Engineer: The target is a ribosomal-protein-serine acetyltransferase from Actinomycetes, possibly just one domain of it.

Its sequence is MSLPPLTTDRAGLVLTELGVADADAYFELLQASRDHLGPDYAEEVAATRTEILDYFASPDDDNLHYGLRLNGTLIGRIDLNPVKPPHYVLGYWLGAGHVGHGYATAAGRAVAEYARVSLRATDLFAGVTHGNDRSVAVLRRLGFAAVATFDEYTRYQLAL

The starting 63-residue minibinder is MSLREFRIPWEAVRRVRKGKRYYIVEFIVVDPDGREYRGRIKVPAFSNIRIYINLYVDEEFEV

In silico complex, binder last:
Amino acid sequence: MSLPPLTTDRAGLVLTELGVADADAYFELLQASRDHLGPDYAEEVAATRTEILDYFASPDDDNLHYGLRLNGTLIGRIDLNPVKPPHYVLGYWLGAGHVGHGYATAAGRAVAEYARVSLRATDLFAGVTHGNDRSVAVLRRLGFAAVATFDEYTRYQLAL
Amino acid sequence: MSLREFRIPWEAVRRVRKGKRYYIVEFIVVDPDGREYRGRIKVPAFSNIRIYINLYVDEEFEV
């Protein structure tokens, strides 16, 4: 299944579908960023190169995975996961050297617009483990609001 | 009484069948009256499955 490229409002930042050809660059970026990434990504950081390769090589018609490409270089991931369409779960991470430049917010706007127009999504949800203030700030810039608090994470929602 | 207001304990998960790109998670939620509700969902591999279970419970049981 081929996802369309998405442009963003940041020069040089384009979202294109992640695939098996990205697995090595993705794994290396993940490992280079492991001390920066919060607990929401701990299981993924612990994954082996083979597990990452298998992940991208496996078909999954329901799952939308975009790589953030800054001038062609993979700098992170943003994805939409169906639990119960028209409600989708948003997830993202950026490599450690790429935070603080508005890239996650720009990618989130592009993905939210795609979800609204092309998927007819009515809501995006995101779960953020407590203490991950950077992700909270990005979600708030995108217009998400906290809607439920659990022991280890808070659920955020964006109505589209 | 809303199921959304209850924590899903780790014991709620009965079985996780791990694929390469996703997991199949089977779980039981117990309401305040002790009534059991069974669920089965597909979640992304390497994700926090409670985020997905809680959202599924909210949608399926009118919470």
């Amino acid at each position: 299944m081929s996802l369309p490229p998405l442009t963003t409002d940041r020069a040089g930042l384009v979202l294109t579908e992640l695939g098996v050809a990205d697995a090595d660059a993705y794994f290396e970026l993940l490992q280079a960023s492991r001390d920066h990434l919060g607990p929401d990504y701990a299981e993924e950081v612990a994954a082996t190169r083979t597990e990452i390769l298998d992940y991208f090589a496996s078909p999954d018609d329901d799952n939308l995975h975009y790589g953030l490409r800054l001038n062609g270089t993979l700098i992170g991931r943003i994805d939409l996961n169906p639990v119960k369409p028209p409600h989708y779960v948003l997830g993202y991470w950026l490599g450690a050297g790429h935070v603080g430049h508005g890239y996650a917010t720009a990618a989130g706007r592009a993905v939210a617009e795609y979800a609204r127009v092309s998927l007819r999504a009515t809501d995006l949800f995101a779960g953020v483990t407590h203490g991950n203030d950077r992700s909270v700030a990005v979600l708030r810039r995108l217009g998400f609001a906290a809607v439920a608090t659990f022991d280890e994470y808070t659920r955020y929602q964006l109505a589209l | 009484m809303s199921l959304r207001e209850f924590r899903i304990p780790w014991e709620a998960v009965r079985r996780v069948r791990k694929g390469k790109r996703y997991y199949i998670v089977e779980f039981i939620v117990v309401d305040p009256d002790g009534r059991e509700y069974r669920g089965r969902i597909k979640v992304p591999a390497f994700s926090n499955i409670r985020i997905y279970i809680n959202l599924y419970v909210d949608e399926e049981f009118e919470v």

What is the site like?

Analyst: One side of the target is acidic, with Glu43, Glu44, Asp60 and Asp62 around Tyr55. The other offers hydrophobic Val83, Val89, Phe125 and Phe150 alongside Lys84, Tyr153 and Arg155. All structures and binding outcomes here are computed estimates, not measurements.

Engineer: Does I51Q+N54D+E59L reduce the binder's affinity for the target?

Analyst: No, predicted affinity increases, making this mutant the current lead. In the binder's helix, Leu59 gives up glutamate's hydrogen bond to target His87 but reaches Phe125, plausibly a better hydrophobic fit. Binder Asp54 keeps the hydrogen bonds to target Tyr153 and Arg155, and Gln51 keeps isoleucine's neighbors. No single mutation can take the credit.

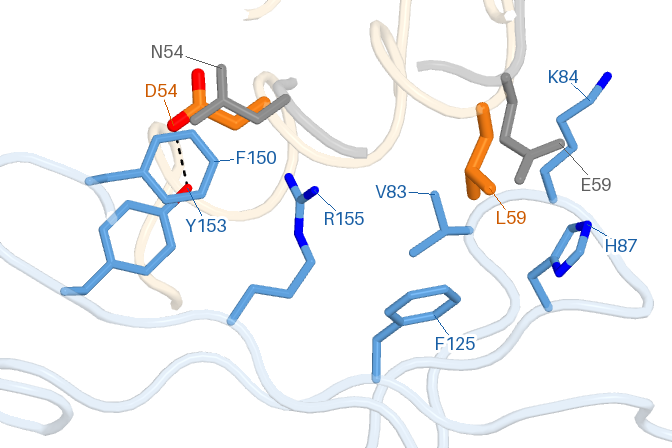
N54D and E59L near target His87, Phe125, Tyr153 and Arg155, with old side chains gray, new ones orange and target residues blue. The close-ups each come from a single predicted structure, whose polar contacts are dashed; only those that persist from model to model count as bonds in the text.

Engineer: How would I8V+Y23H+R50Q change the interaction?

Analyst: The prediction is that it strengthens it, so all three carry forward. The local contacts don't explain why: binder His23 loses tyrosine's hydrogen bond to target Glu43, Val8 only grazes the target, and Gln50 stays clear. Elsewhere, binder Lys20 and Lys42 gain salt bridges to target Asp54 and Asp60, which may help, although Arg21 loses one.

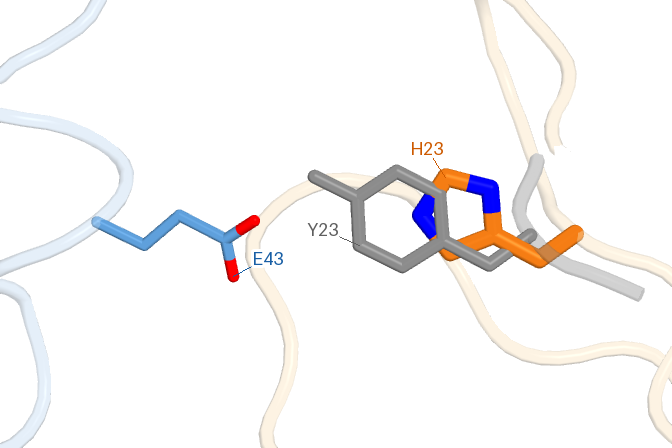
Y23H beside target Glu43.

Engineer: Rate E5D+R7H+K42R as positive, negative or null for affinity.

Analyst: Null, most likely, so the current lead stays. Binder Arg42 preserves lysine's salt bridges to target Asp60 and Asp62. Asp5 loses only a faint contact, while His7 loses a backbone hydrogen bond to target Thr149 and contact with Phe150. Removing a positive charge near target Arg155 might offset that.

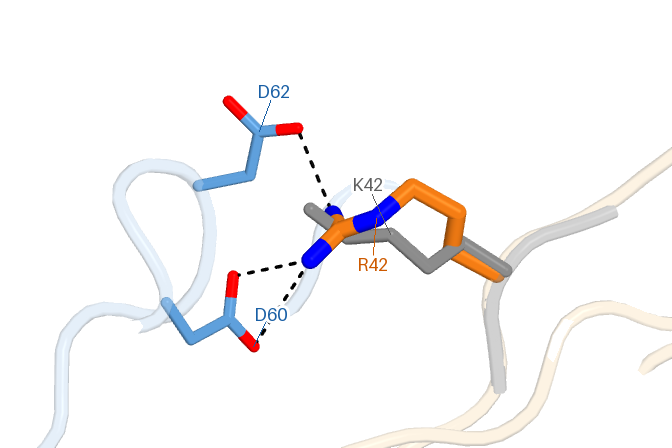
K42R with target Asp60 and Asp62.

Engineer: Does R7P+R21M+L55I reduce affinity?

Analyst: Yes, predicted affinity falls sharply. In a binder loop, Met21 still lies against target Tyr55 and Asp60 but lacks arginine's charge and its hydrogen bonds to Ser58 and Asn63. Binder Pro7, which has no backbone NH, loses the bond to target Thr149. Ile55 keeps leucine's partners, so its share is unclear.

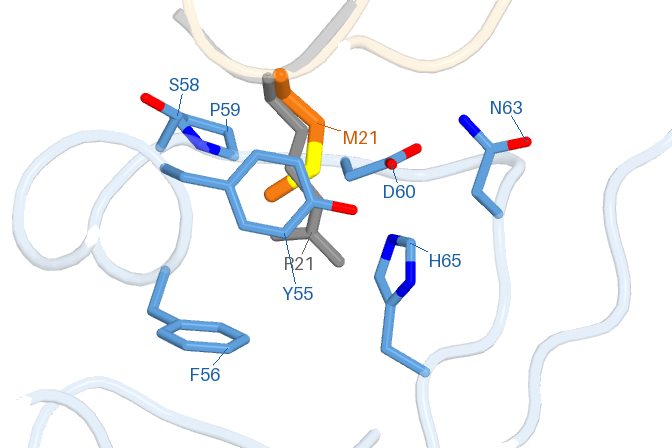
R21M among target Tyr55, Ser58, Asp60 and Asn63.

Engineer: What would N48S+Y56H+E60V do to the interaction?

Analyst: It is expected to strengthen it, and this becomes the current lead. Binder Val60 loses a salt bridge to target Lys84 yet still touches it, and Leu59 now does too. Hydrophobic contact with the lysine's long carbon chain may serve better than an exposed charge pair. Binder His56 only brushes target Val83, and position 48 remains out of contact.

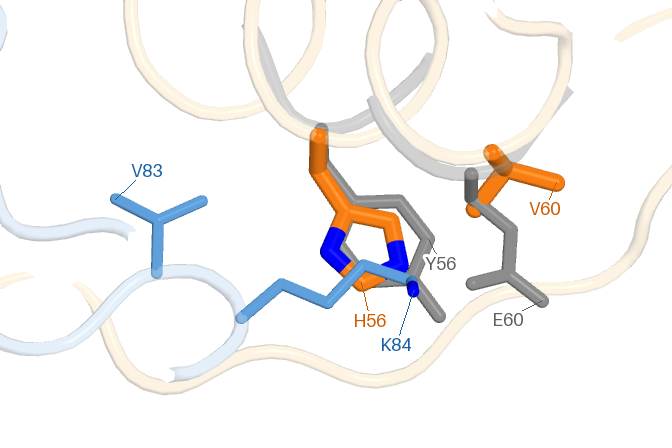
Y56H and E60V beside target Val83 and Lys84.

Engineer: Positive, negative or null for S2E+R21S+F46L?

Analyst: Strongly negative in the prediction, and the binder shifts. Its loop residue Phe46 nestles among target Glu43, Glu44, Ala47, Ile52 and Tyr55, whereas leucine reaches only Glu44 and Tyr55. Binder Ser21 trades arginine's contacts for one with target Asp61, and Glu2 loses a faint touch on Val147. Shrinking two neighboring anchors probably loosens this side.

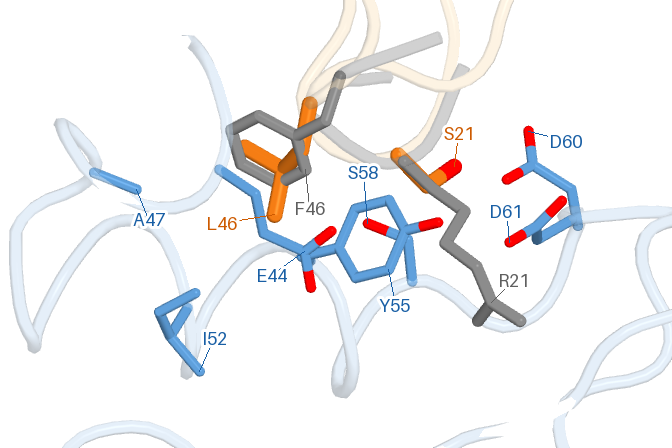
F46L and R21S near target Glu44, Tyr55, Asp60 and Asp61.

Engineer: Does I41V+F46Y+Y52I lower affinity?

Analyst: Yes, it is predicted to decrease. Binder Tyr52 hydrogen-bonds to target Asn81 and covers Val83 and Val89, but isoleucine retains only Val83. Binder Tyr46 loses target Ile52, perhaps because its hydroxyl displaces the ring. Position 41 has no stable contact either way.

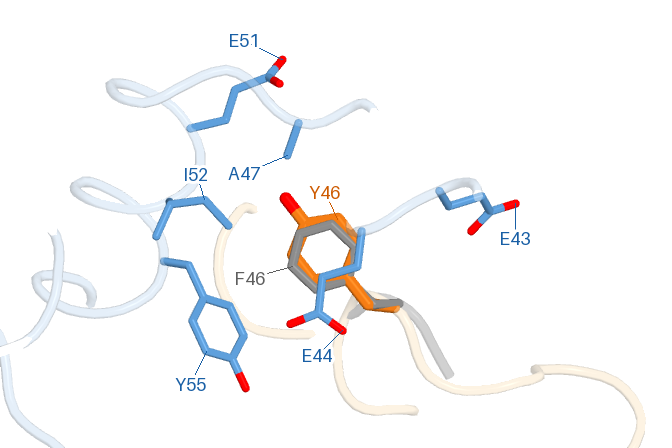
F46Y among target Glu43, Glu44, Ala47, Ile52 and Tyr55.

Engineer: How would R4E+K42R+L55F change binding?

Analyst: It would weaken it greatly, by the prediction. Binder Phe55 adds target His87 and Val89 to leucine's partners, but more contact need not mean better fit, and the ring may crowd the helix. Binder Glu4 leaves target Ala146, Arg42 swaps Asp60 for Asp61, and Arg7 loses its bond to Thr149. Any of these could contribute.

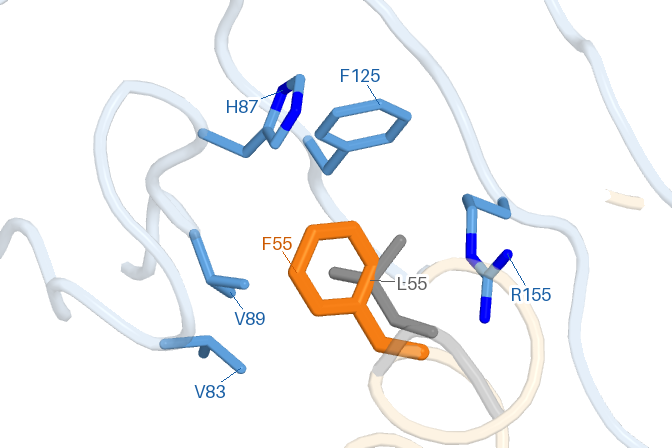
L55F amid target Val83, His87, Val89, Phe125 and Arg155.

Engineer: How do you rate E5A+D54S+L55K?

Analyst: Very negative, most likely, with a different modelled pose. Binder positions 54 and 55 both lose their hold, and Ala5 leaves target Thr149 to graze Asn81 and Val89. Lysine presumably suits the spot poorly, since it puts a positive charge by target Val83, Phe125 and Arg155.

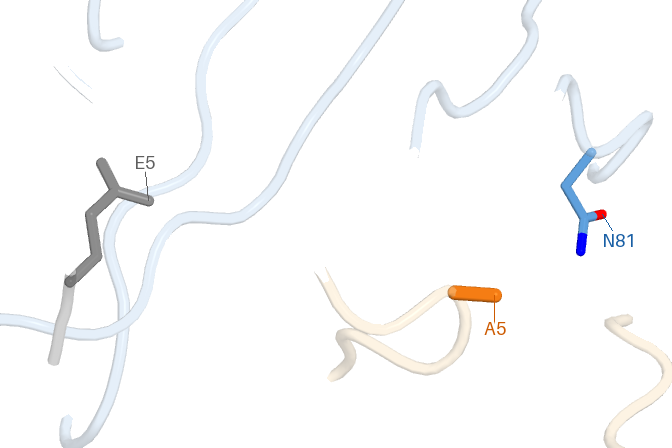
E5A near target Asn81, with the old binder laid onto the new pose.

Engineer: Does F6Y+V8W+Y22H reduce affinity?

Analyst: Yes, computed affinity drops. Binder His22 gains a hydrogen bond to target Asp60, but Tyr6 and Trp8 lose touch with Thr149 and Phe150. Binder Arg7 and Pro9 also lose contacts there, suggesting that bulkier residues unsettle the first strand.

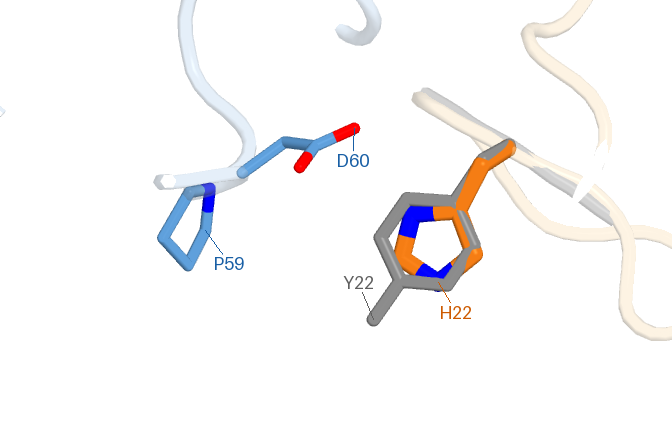
Y22H beside target Pro59 and Asp60.

Engineer: How would R4V+F6M+F46S affect the interaction?

Analyst: It is predicted to weaken it severely, leaving no reliable placement from which to read new contacts. Serine could hardly fill the space binder Phe46 occupies by target Ile52 and Tyr55. The other mutations also replace residues touching target Ala146 and Thr149.

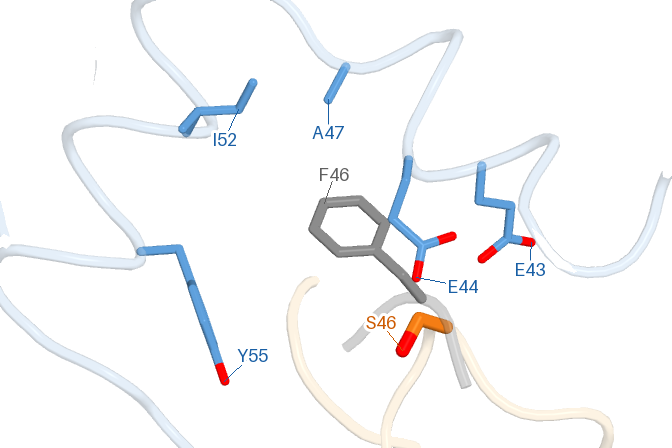
F46S with target Glu43, Glu44, Ala47, Ile52 and Tyr55.

Engineer: Rate E5L+F6H+F46I for affinity.

Analyst: Strongly negative, the prediction says. Binder Ile46 touches only target Glu44 and Arg77, losing Tyr55, so a greasy side chain may not substitute for a flat ring. Binder Leu5 and His6 both leave target Thr149, despite a new salt bridge from Arg7 to target Glu152.

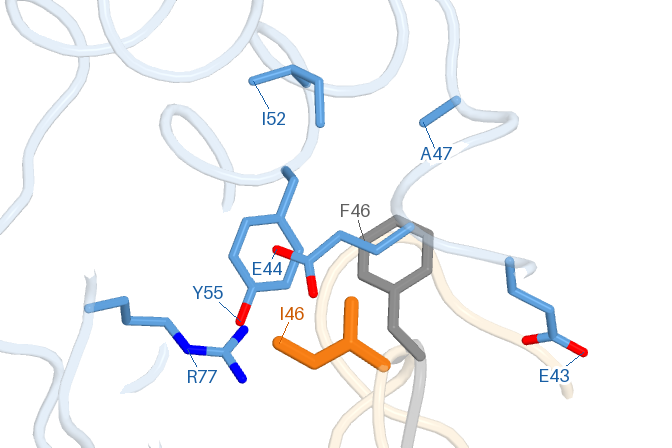
F46I near target Glu44, Tyr55 and Arg77.

Engineer: Does R4K+K42Q+Q51N cost affinity?

Analyst: Yes, a great deal in the prediction, and the binder's position becomes uncertain. Neutral Gln42 cannot form lysine's salt bridges to target Asp60 and Asp62, a plausible cause. The shorter binder Lys4 and Asn51 might also miss target Ala146 and Tyr153.

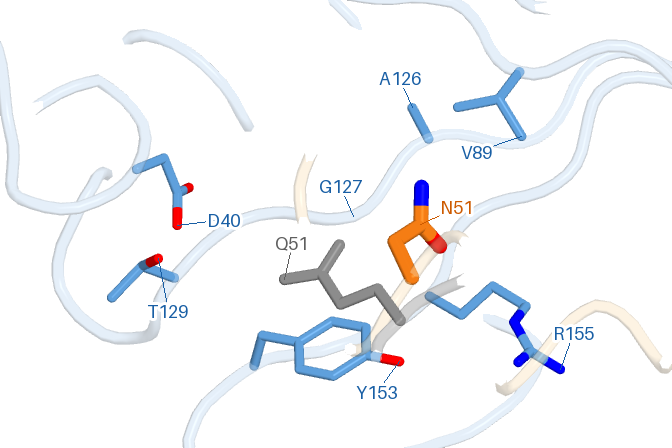
Q51N near target Gly127, Thr129 and Tyr153.

Engineer: How would F46Y+Q50P+Q51E change the interaction?

Analyst: It is expected to weaken it greatly, again without a trustworthy pose. Proline could distort the binder's helix, Glu51 adds charge where glutamine meets target Tyr153, and Tyr46 adds a hydroxyl to a closely surrounded ring. Their effects can't be separated.

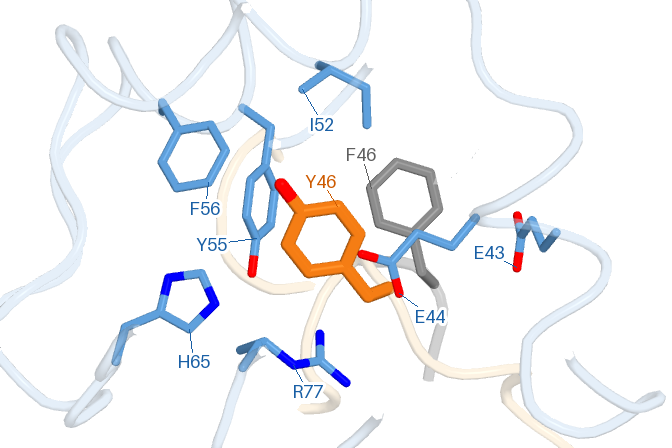
F46Y near target Glu44, Ile52 and Tyr55, with the mutant laid onto the earlier design's pose.

Engineer: Is R21Q+K42E+F46N positive, negative or null?

Analyst: Heavily negative, most likely, with a shift in the modelled pose. Binder Glu42 loses both salt bridges and probably repels the target's aspartates. Gln21 keeps arginine's neighbors, hydrogen-bonding to target Tyr55's backbone, but drops another positive charge. Binder Asn46 makes only glancing contacts.

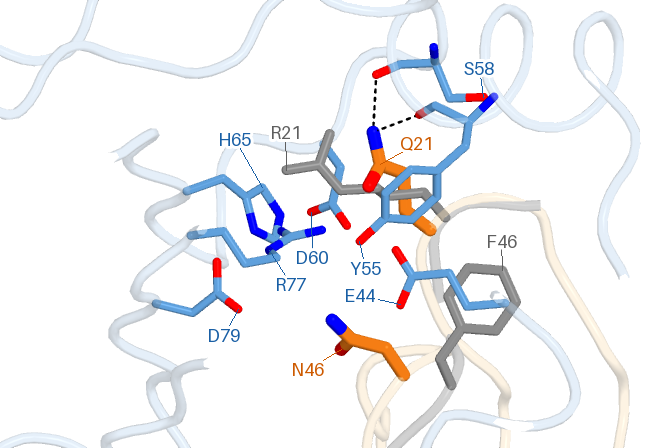
R21Q and F46N near target Glu44, Tyr55, Ser58 and Asp60.

Engineer: Does F6A+R21I+D54I reduce affinity?

Analyst: Yes, predicted affinity decreases steeply. Binder Ile54 still touches target Phe150 but loses the hydrogen bonds to Tyr153 and Arg155. Binder Ile21 loses the bond to target Ser58, and Ala6 no longer reaches Thr149. Nonpolar contact apparently doesn't make up for these losses.

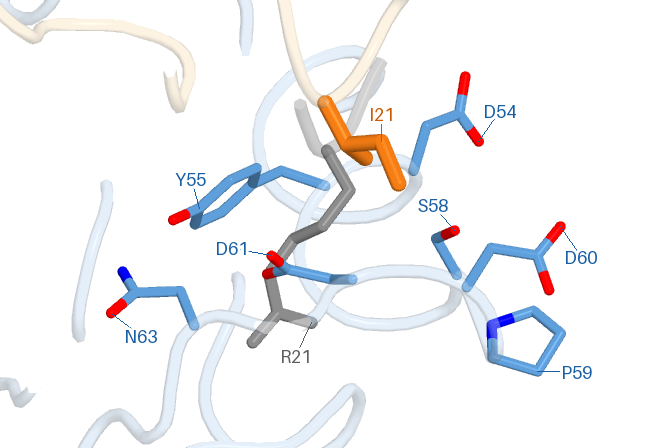
R21I beside target Tyr55, Ser58 and Asp60.

Engineer: What would V8I+D54E+H56Y do to binding?

Analyst: The prediction is weaker binding. Binder Glu54 keeps aspartate's contacts and Tyr56 sits more firmly on target Val83, so those contacts don't explain it. Binder Ile8 and Arg7 disengage from target Phe150, possibly because the longer glutamate nudges that region.

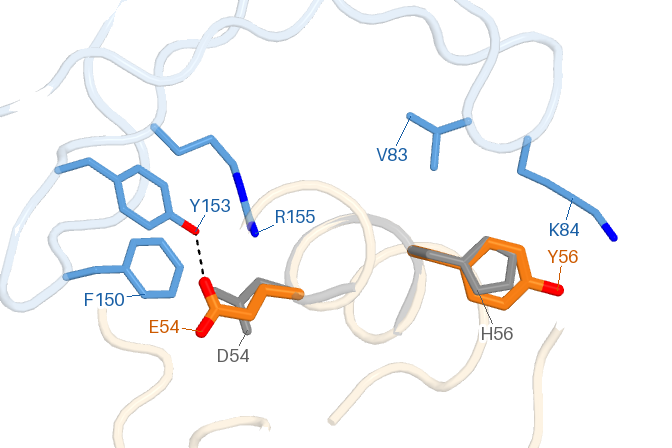
D54E and H56Y near target Val83, Phe150, Tyr153 and Arg155.

Engineer: Rate P9I+F46Y+H56Y for affinity.

Analyst: Negative, going by the prediction. Binder Ile9 loses proline's contact with target Phe150, Arg7 lets go too, and Tyr46 again misses target Ile52. Binder Tyr56's firmer contact with target Val83 evidently doesn't compensate.

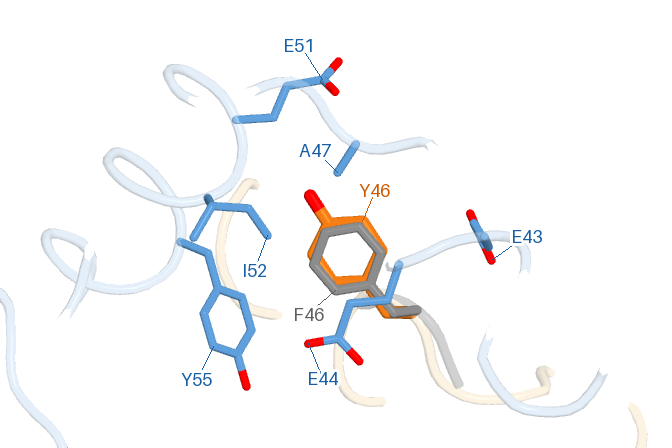
F46Y beside target Ala47, Ile52 and Tyr55.

Engineer: Which design comes out best overall?

Analyst: The current lead, combining I51Q+N54D+E59L, I8V+Y23H+R50Q and N48S+Y56H+E60V. Its modelled interface is confident, and it is predicted to bind far better than the start.

Its sequence is MSLREFRVPWEAVRRVRKGKRYHIVEFIVVDPDGREYRGRIKVPAFSSIQQYIDLHVDLVFEV

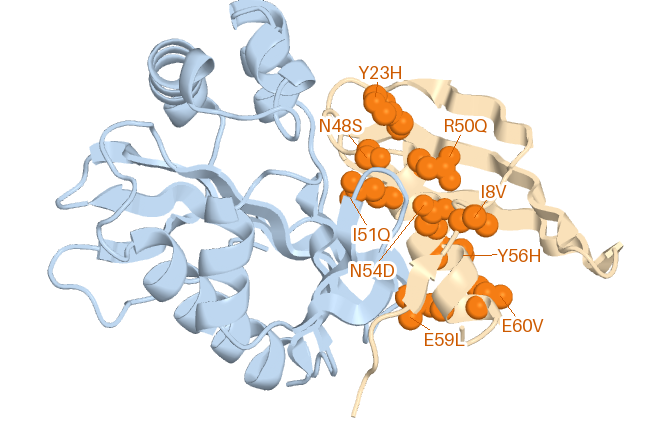
The final complex, with the target pale blue, the binder pale orange and side chains that differ from the start as orange spheres.

Engineer: So what does this target want from a binder?

Analyst: Mutations come in groups, so each preference is an inference. On the acidic side, the predictions favor binder Phe46 against target Ile52 and Tyr55, Arg21 by Ser58 and Asp60, and a positive residue at binder position 42 facing Asp60 and Asp62.

Along the binder's helix, they favor Tyr52 at target Asn81, a short polar residue such as Asp54 by Tyr153, Leu55 against Val83 and Phe125, and Asp58 paired with Arg155. Hydrophobic Leu59 and Val60 suit the area around target Lys84. Binder residues 5 to 9 lie along target Thr149 and Phe150, though losing Arg7's contacts can be tolerated.

The predictions argue against replacing binder Phe46, even with tyrosine, removing positive charge at 21 or 42, putting bulk, beta-branching or charge at 55, and introducing proline into the first strand or the helix.